The target is a four helix bundle protein from Mucilaginibacter.

Target sequence: MLKHNFRQFRIWTDSVDLSREVYLLTQKFSTEHRFGISSQLYRAAVSIPSNIAEGSARKSEKDFAHFLSISLGSAFELETQLIIAKQCNLATDADYDNLLNKVEVLQKQIKSFLYTISQ

Starting antibody Fv, with its heavy (H:) and light (L:) chains each numbered sequentially: VH: EVQLVQSGAEVKKPGASVKVSCKASGYTFTDYVIHWVRQAPGQGLEWIGGILVSFGKTKYRQKFQGRVTMTADTSTSTVYMELSSLRSEDTAVYYCARQAFTDENGILLDTIDVWGQGTLVTVSS VL: DVQVTQSPSSLSASVGDRVTITCRSSQSIENDDGFNSLSWYLHKPGKAPQLLIYEASNRRSGVPDRFSGSGSGTDFTLTISSLQPEDFATYYCMQYLEWPFTFGQGTKVEIK

Structure prediction before any mutation:
């Protein structure tokens, strides 16, 4: 797996778009959360595509799988933080439910990729 | 619309090789696995192998190991399966099939959801 | 490898009949998320196989309600509640937990 255009990976494209949607969600929070949960949400979201891109620059499948595992961890972190934000009622339930579904789909996409690499 | 379009029927002699193509359209080709499955006359479906398109990583069922090669050409969105040292028992319809994590409606599947139309390969003296 | 066996190998039925096909795997095919990695396909001569059921019990979009799947672990069932003329075909189960993917031997449903 020596030549990747990471922009062609659906997991990268979807996670970039998810990061944009998380950013838009955090804009609905009051400014008092800017350096707290808003910052944590966005950092976790951006880490997903960042690790996919970094893994794609690696020369071995094992190294790529490692970065995909980190990306999956960031997706679990994002899910946790969205659940916390939902319980704090910082935006509407519909806003969270849409993003939670997308995060879960993305997690399964990354897991499927990792599992296929191990086969 | 997601489609897998395969090359046409082939007639081969024993000992020859055949290379079947499978052109994908309507989805992001590089994110998915393409499997090959065959059906000999009067028989069931038999998995031959699969290729993770982005890496070119392949795995083949043991009975085909050493005789089958699967490759992908991302510039044409096409997967190829080559089967060598053909025997009469290799006469079959060969299908390519996509393993989808999600379909185009966003439904989580993680199984084979779209099949090519099939390619009849006949091996006869 | 995971072995998958299917029964019966054939059956004869009339339009309107209830049809049951079983599939058994040699080991549990439940994945890490708790979902059973079993699909059911309908296959007619000269046509590509068609996905009916995935995750043992989830009906593919566009598949009629008369098709249902059930089971878990190692034992699975496809049920056609009221057989229609277009349902006379060969049905296959497939496990997709791990490579190699493996199919049942097929069940041919024929007109009585």
């Amino acid at each position: 797996m020596l030549k990747h255009n990471f922009r062609q990976f659906r997991i990268w494209t979807d996670s970039v778009d998810l990061s944009r949607e998380v950013y838009l969600l955090t804009q609905k929070f009051s400014t008092e959360h800017r350096f707290g949960i808003s910052s944590q949400l966005y950092r976790a979201a951006v880490s997903i595509p960042s690790n996919i891109a970094e893994g794609s620059a690696r020369k071995s499948e094992k190294d790529f799988a490692h970065f995909l595992s980190i990306s999956l961890g960031s997706a679990f972190e994002l899910e946790t933080q969205l659940i916390i934000a939902k319980q704090c009622n910082l935006a509407t339930d519909a806003d969270y439910d849409n993003l939670l579904n997308k995060v879960e789909v993305l997690q399964k996409q990354i897991k499927s990729f990792l599992y296929t690499i191990s086969q | 619309e997601v489609q897998l379009v395969q090359s046409g029927a082939e007639v081969k002699k024993p000992g020859a090789s055949v290379k079947v193509s499978c052109k994908a359209s309507g989805y992001t080709f590089t994110d998915y696995v393409i499997h090959w499955v065959r059906q000999a006359p009067g028989q069931g479906l038999e998995w031959i192998g699969g290729i993770l398109v982005s890496f070119g990583k392949t795995k083949y069922r043991q009975k085909f190991q050493g005789r089958v090669t699967m490759t992908a050409d991302t510039s044409t969105s096409t997967v190829y399966m080559e089967l060598s040292s053909l025997r009469s028992e290799d006469t079959a319809v060969y299908y390519c099939a996509r393993q989808a994590f999600t379909d185009e409606n966003g439904i989580l599947l993680d199984t084979i959801d779209v099949w090519g139309q099939g390619t009849l390969v006949t091996v006869s003296s | 490898d995971v072995q998958v066996t299917q029964s019966p190998s054939s059956l004869s039925a009339s339009v309107g009949d209830r049809v049951t096909i079983t599939c058994r795997s040699s080991q549990s095919i439940e994945n890490d998320d708790g979902f059973n990695s079993l699909s059911w396909y309908l296959h007619k001569p000269g046509k590509a196989p068609q996905l009916l059921i995935y995750e043992a019990s989830n009906r593919r979009s566009g598949v009629p309600d008369r098709f249902s799947g059930s089971g878990s672990g190692t034992d699975f069932t496809l049920t056609i509640s009221s057989l229609q003329p277009e349902d006379f075909a060969t049905y296959y189960c497939m496990q997709y937990l791990e490579w190699p993917f493996t199919f049942g031997q097929g069940t041919k449903v024929e007109i009585k």

Every structure and every shift in binding described here comes from computation rather than measurement.

L:aspartate 33 to serine: keep or toss? Toss, as predicted binding worsens. In the starting design, our first template, this CDR-L1 aspartate forms a salt bridge with the target's Lys111. Serine has no charge to offer the lysine, which may explain the drop, though the variant yields no reliable bound structure to inspect.

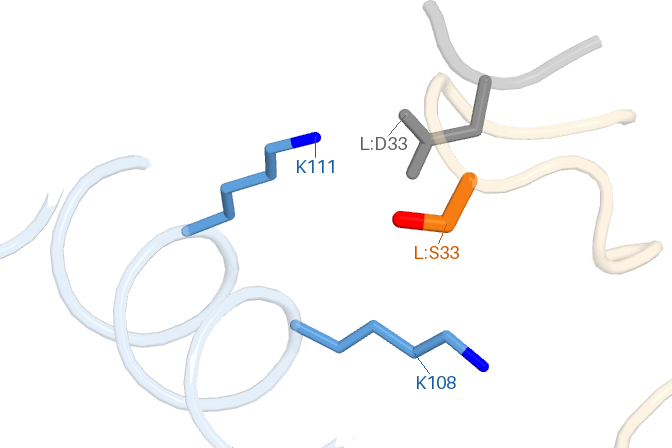
L:aspartate 33 to serine beside target Lys108 and Lys111, with the old side chain in gray, the new one in orange and target residues in blue. The close-ups each come from a single predicted structure, whose polar contacts are dashed; only those that persist from model to model count as bonds in the text.

Would you expect L:aspartate 33 to tyrosine to help the antibody engage? No, it is predicted to hinder engagement. The salt bridge to target Lys111 is again given up, and the antibody's placement is again uncertain. With both a small and a large neutral residue falling short, the negative charge looks like what matters.

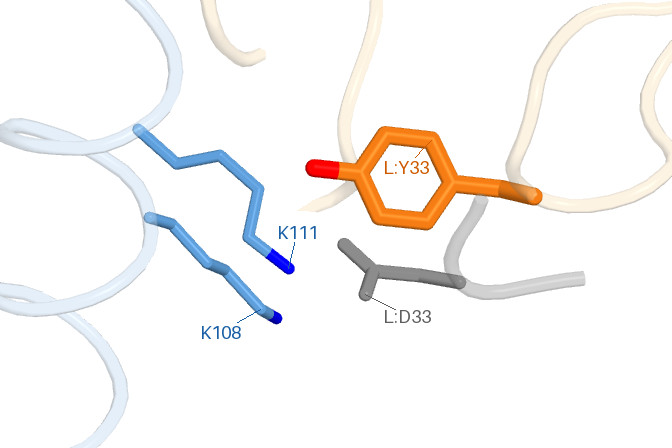
L:aspartate 33 to tyrosine, with target Lys108 and Lys111.

Does the L:leucine 97 to tyrosine variant outperform the template? No, it underperforms in predicted binding. This CDR-L3 leucine hydrogen-bonds through its backbone to target Tyr115. A bulkier ring might disturb the loop, but the modelled complex is too uncertain to show a cause.

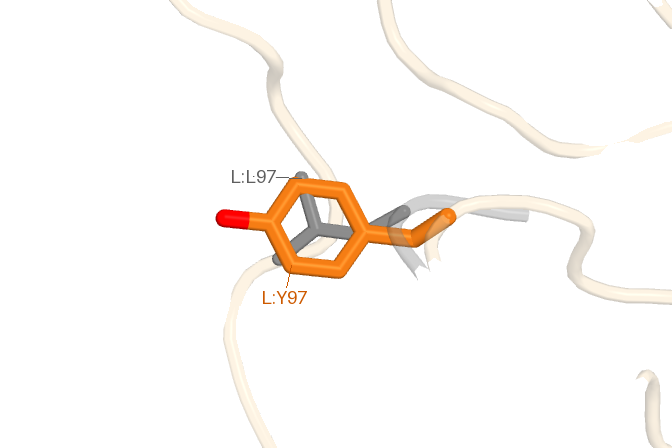
L:leucine 97 to tyrosine, with no target residue near enough to draw.

Is H:phenylalanine 29 to tyrosine beneficial, detrimental or neutral? Beneficial, with a large predicted gain. The CDR-H1 phenylalanine has no consistent contact with the target, whereas tyrosine lies against its Gln8, Phe9 and Arg10. The neighbors join in: H:Thr30 now rests on target Gln8 and forms a backbone-to-backbone hydrogen bond with it, while H:Asp31 bonds to the backbone of target Ile11.

Tyrosine adds only a hydroxyl, which may make the ring more comfortable beside this partly polar stretch and help the whole loop settle. This variant becomes the template.

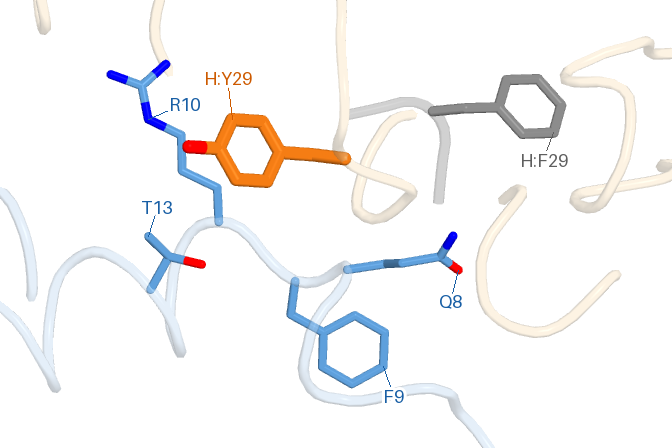
H:phenylalanine 29 to tyrosine, with the old binder overlaid on the new pose, beside target Gln8, Phe9, Arg10 and Thr13.

Is binding impaired by H:serine 54 to isoleucine? Yes, the prediction says it is. The CDR-H2 serine touches target Phe9 and makes a backbone hydrogen bond to target His4. Isoleucine keeps Phe9 and reaches target Phe113, but the bond disappears. H:Phe55 also loses His4, H:Lys57 leaves target Gln119, and H:Thr102 loses its hydrogen bond to target Arg10. Despite some new packing elsewhere, the branched side chain seems to displace more than it contributes.

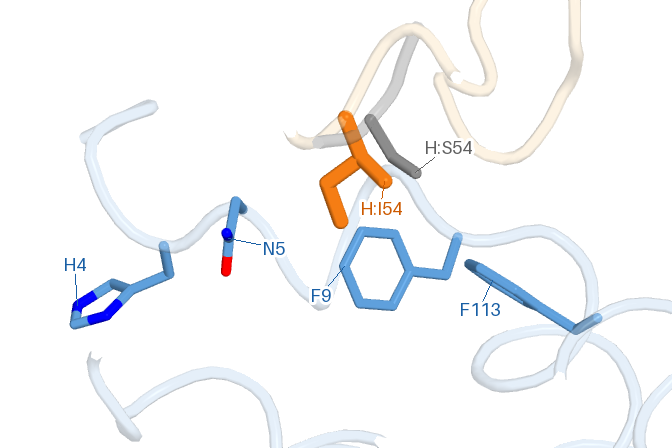
H:serine 54 to isoleucine, with target His4, Asn5, Phe9 and Phe113.

Any binding benefit from L:glutamate 98 to threonine? No predicted benefit, and no harm. The CDR-L3 glutamate only grazes target Tyr115 and Gln119, while threonine hydrogen-bonds to Gln119. That bond may simply replace one with water. The template keeps its glutamate.

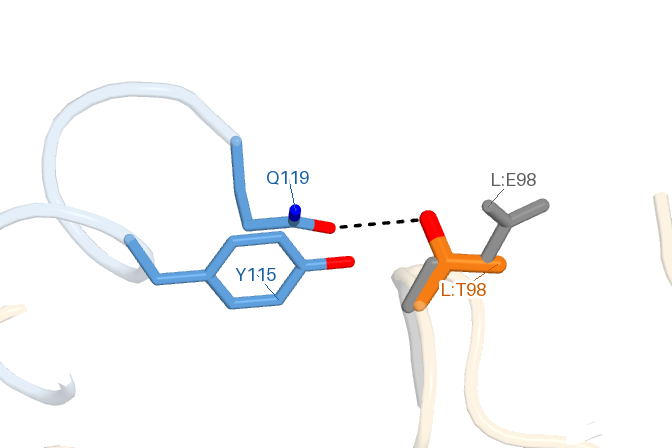
L:glutamate 98 to threonine, with target Tyr115 and Gln119.

H:aspartate 103 to alanine: keep or toss? Keep, as predicted binding improves. The CDR-H3 aspartate makes a backbone hydrogen bond to target Arg10, while alanine merely brushes target Val105, so the local contacts don't explain the gain.

Nearby, target Gln109 trades a hydrogen bond with H:Thr102 for one with the backbone of H:Phe101, and picks up contact with H:Leu108. Further off, H:Leu52 shifts from target Thr116 to Ile117, and H:Lys57 leaves target Gln119. Perhaps shedding the charged side chain lets the loop sit better along the helix. The alanine joins the template.

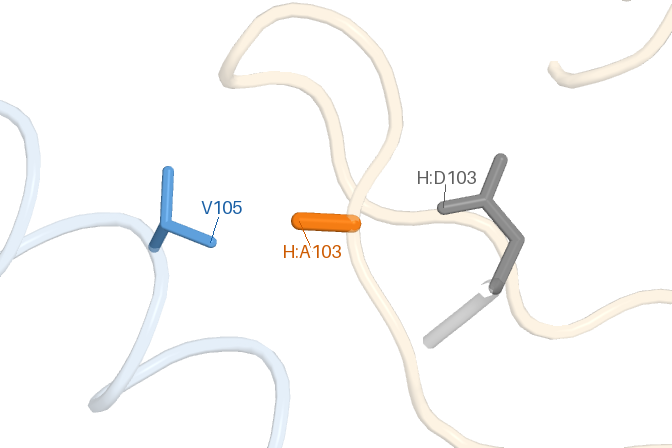
H:aspartate 103 to alanine, with the old binder overlaid on the new pose, beside target Val105.

Would you expect L:phenylalanine 35 to aspartate to help the antibody engage? Yes, it is predicted to help. The CDR-L1 phenylalanine leans on target Lys108, and aspartate turns that contact into a salt bridge. L:Asp33 also comes to rest against Lys108, although L:Leu97 loses its backbone bond to target Tyr115. With Lys108 and Lys111 about a helical turn apart, this positive patch probably suits an acid better than a ring. The substitution is carried forward.

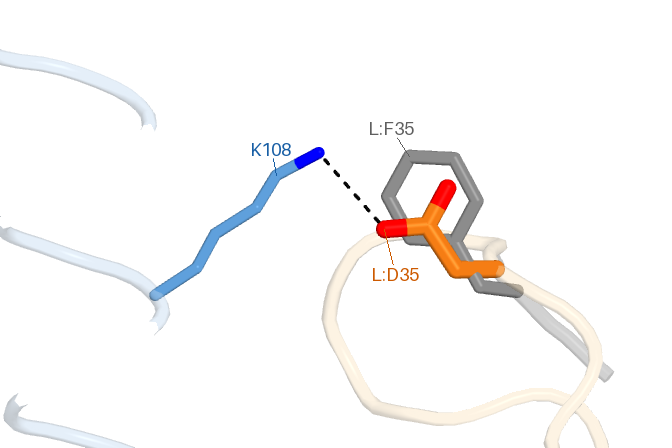
L:phenylalanine 35 to aspartate, with target Lys108.

Does the L:glutamate 98 to aspartate variant outperform the template? No, they are predicted to bind alike. Where glutamate skims target Tyr115 and Gln119, the shorter acid hydrogen-bonds to both and sits against the tyrosine. The cost of stripping water from a charged group may cancel the gain, and the template stands.

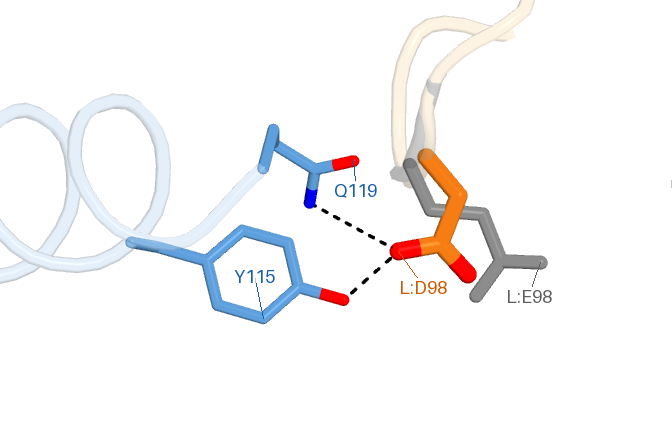
L:glutamate 98 to aspartate, with target Tyr115 and Gln119.

Which word fits H:glutamine 99 to tyrosine: beneficial, detrimental or neutral? Detrimental, by the prediction. In CDR-H3, a faint contact with target Thr116 gives way to a faint one with Ser112. H:Asp110 stops packing against Ser112, and the backbone bond of L:Trp99 moves from target Gln119 to Tyr115. H:Leu52 and H:Lys57 regain contacts, but the large ring may crowd its neighbors while offering little itself.

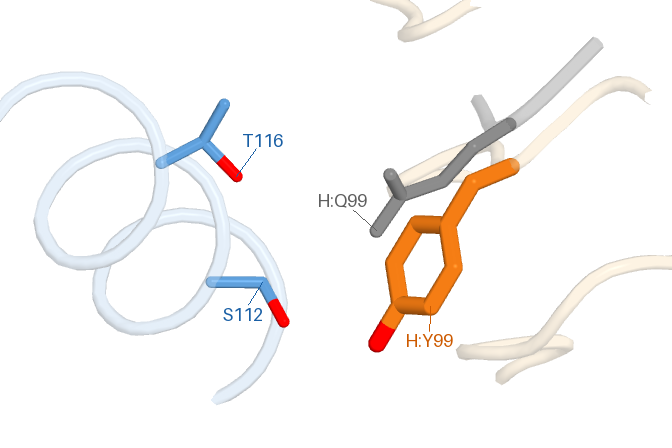
H:glutamine 99 to tyrosine, with target Ser112 and Thr116.

Is binding impaired by L:glutamate 98 to tryptophan? No, computed binding stays about the same. Tryptophan lies against target Tyr115, replacing glutamate's glancing contacts with Tyr115 and Gln119. There appears to be room for a large ring but no reward for it, so the template is unchanged.

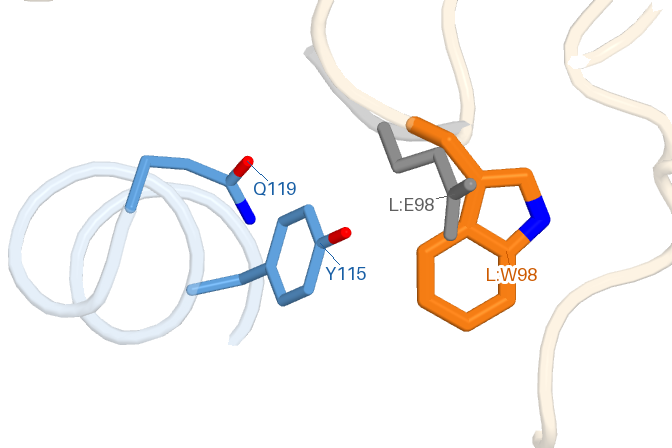
L:glutamate 98 to tryptophan, with target Tyr115 and Gln119.

Any binding benefit from H:leucine 108 to proline? None, it is a predicted liability. The CDR-H3 leucine nestles against target Lys108 and Gln109, while proline makes no lasting contact. H:Phe101 also loses its packing against target Ser112 and Thr116, as does H:Asp110 against Ser112. Proline's short, rigid ring probably reshapes the loop, and contacts gained outside it do not compensate.

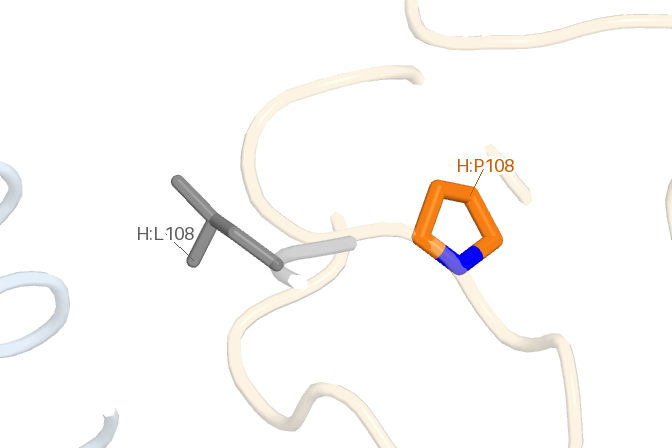
H:leucine 108 to proline, with the old binder overlaid on the new pose and no target residue near enough to draw.

L:glutamate 98 to serine: keep or toss? Either, since predicted binding is essentially unaffected. Glutamate lightly touches target Tyr115 and Gln119, and serine only brushes Tyr115. Neither size nor charge seems to count for much here, and glutamate stays.

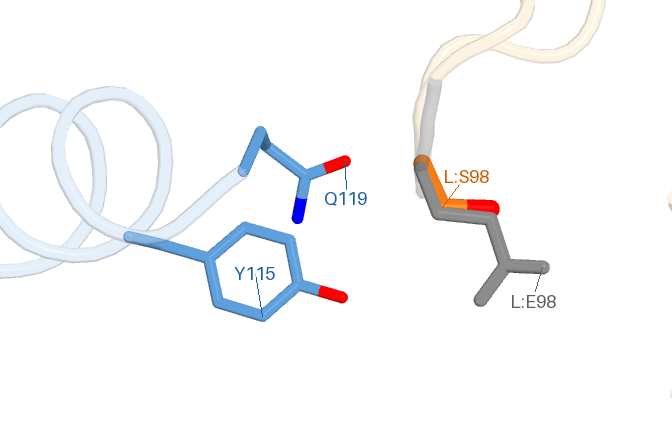
L:glutamate 98 to serine, with target Tyr115 and Gln119.

Would you expect H:threonine 102 to alanine to help the antibody engage? No, modelled engagement is about the same. Both residues sit against target Arg10 from CDR-H3, suggesting that threonine's hydroxyl is dispensable in this template. Added contacts from H:Lys57 to target Gln119 and from L:Trp99 to target Thr116 bring no clear advantage, so threonine remains.

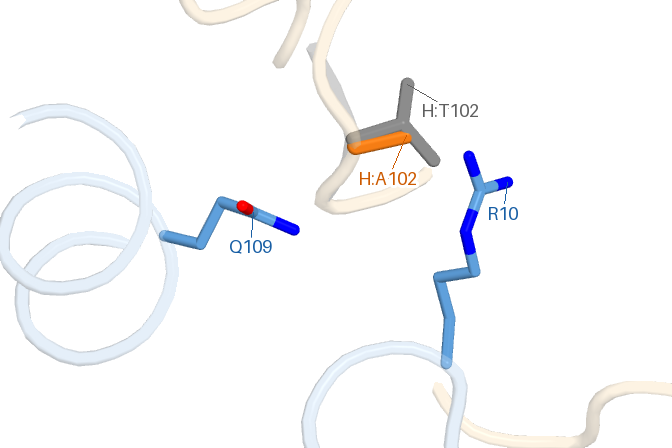
H:threonine 102 to alanine, with target Arg10 and Gln109.

The best design overall combines H:phenylalanine 29 to tyrosine, H:aspartate 103 to alanine and L:phenylalanine 35 to aspartate. It is predicted to bind far better than the start, and its interface is modelled with confidence.

Final sequence: VH: EVQLVQSGAEVKKPGASVKVSCKASGYTYTDYVIHWVRQAPGQGLEWIGGILVSFGKTKYRQKFQGRVTMTADTSTSTVYMELSSLRSEDTAVYYCARQAFTAENGILLDTIDVWGQGTLVTVSS VL: DVQVTQSPSSLSASVGDRVTITCRSSQSIENDDGDNSLSWYLHKPGKAPQLLIYEASNRRSGVPDRFSGSGSGTDFTLTISSLQPEDFATYYCMQYLEWPFTFGQGTKVEIK

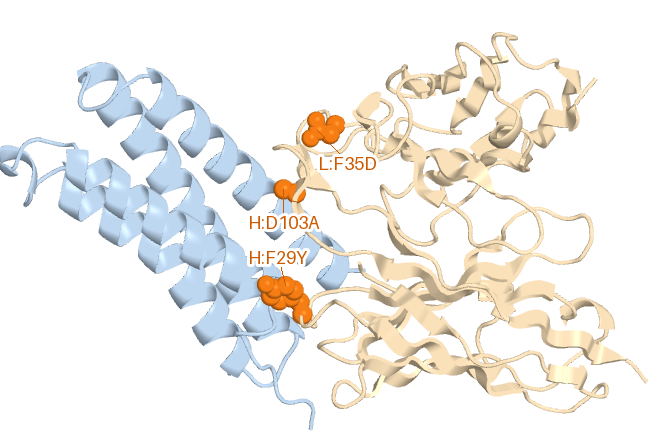
The whole final complex, with the target in pale blue, the binder in pale orange and side chains that differ from the start as orange spheres.

So what does this target want from a binder? Along its stretch from Gln8 to Thr13, the predictions strongly favor tyrosine over phenylalanine at H:29, with H:Thr30 and H:Asp31 hydrogen-bonding to the target's backbone. Opposite its Lys108 and Lys111, they favor acids, as in L:Asp35 and L:Asp33. In CDR-H3, they favor a small, neutral H:Ala103 and a hydrophobic H:Leu108, with H:Phe101 and H:Asp110 gathered around target Ser112.

Other positions carry the modelled interface but are never varied. Hydrophobic H:Leu52 and H:Phe55 between them cover target Phe64, Phe113 and Ile117, H:Lys57 pairs with target Glu61, and L:Trp99 holds target Gln119.

The predictions argue against neutralizing L:Asp33, adding bulk at H:Ser54, H:Gln99 or L:Leu97, and putting proline at H:108. L:Glu98 and H:Thr102 tolerate the substitutions tried, but extra contacts in those variants bring no predicted gain.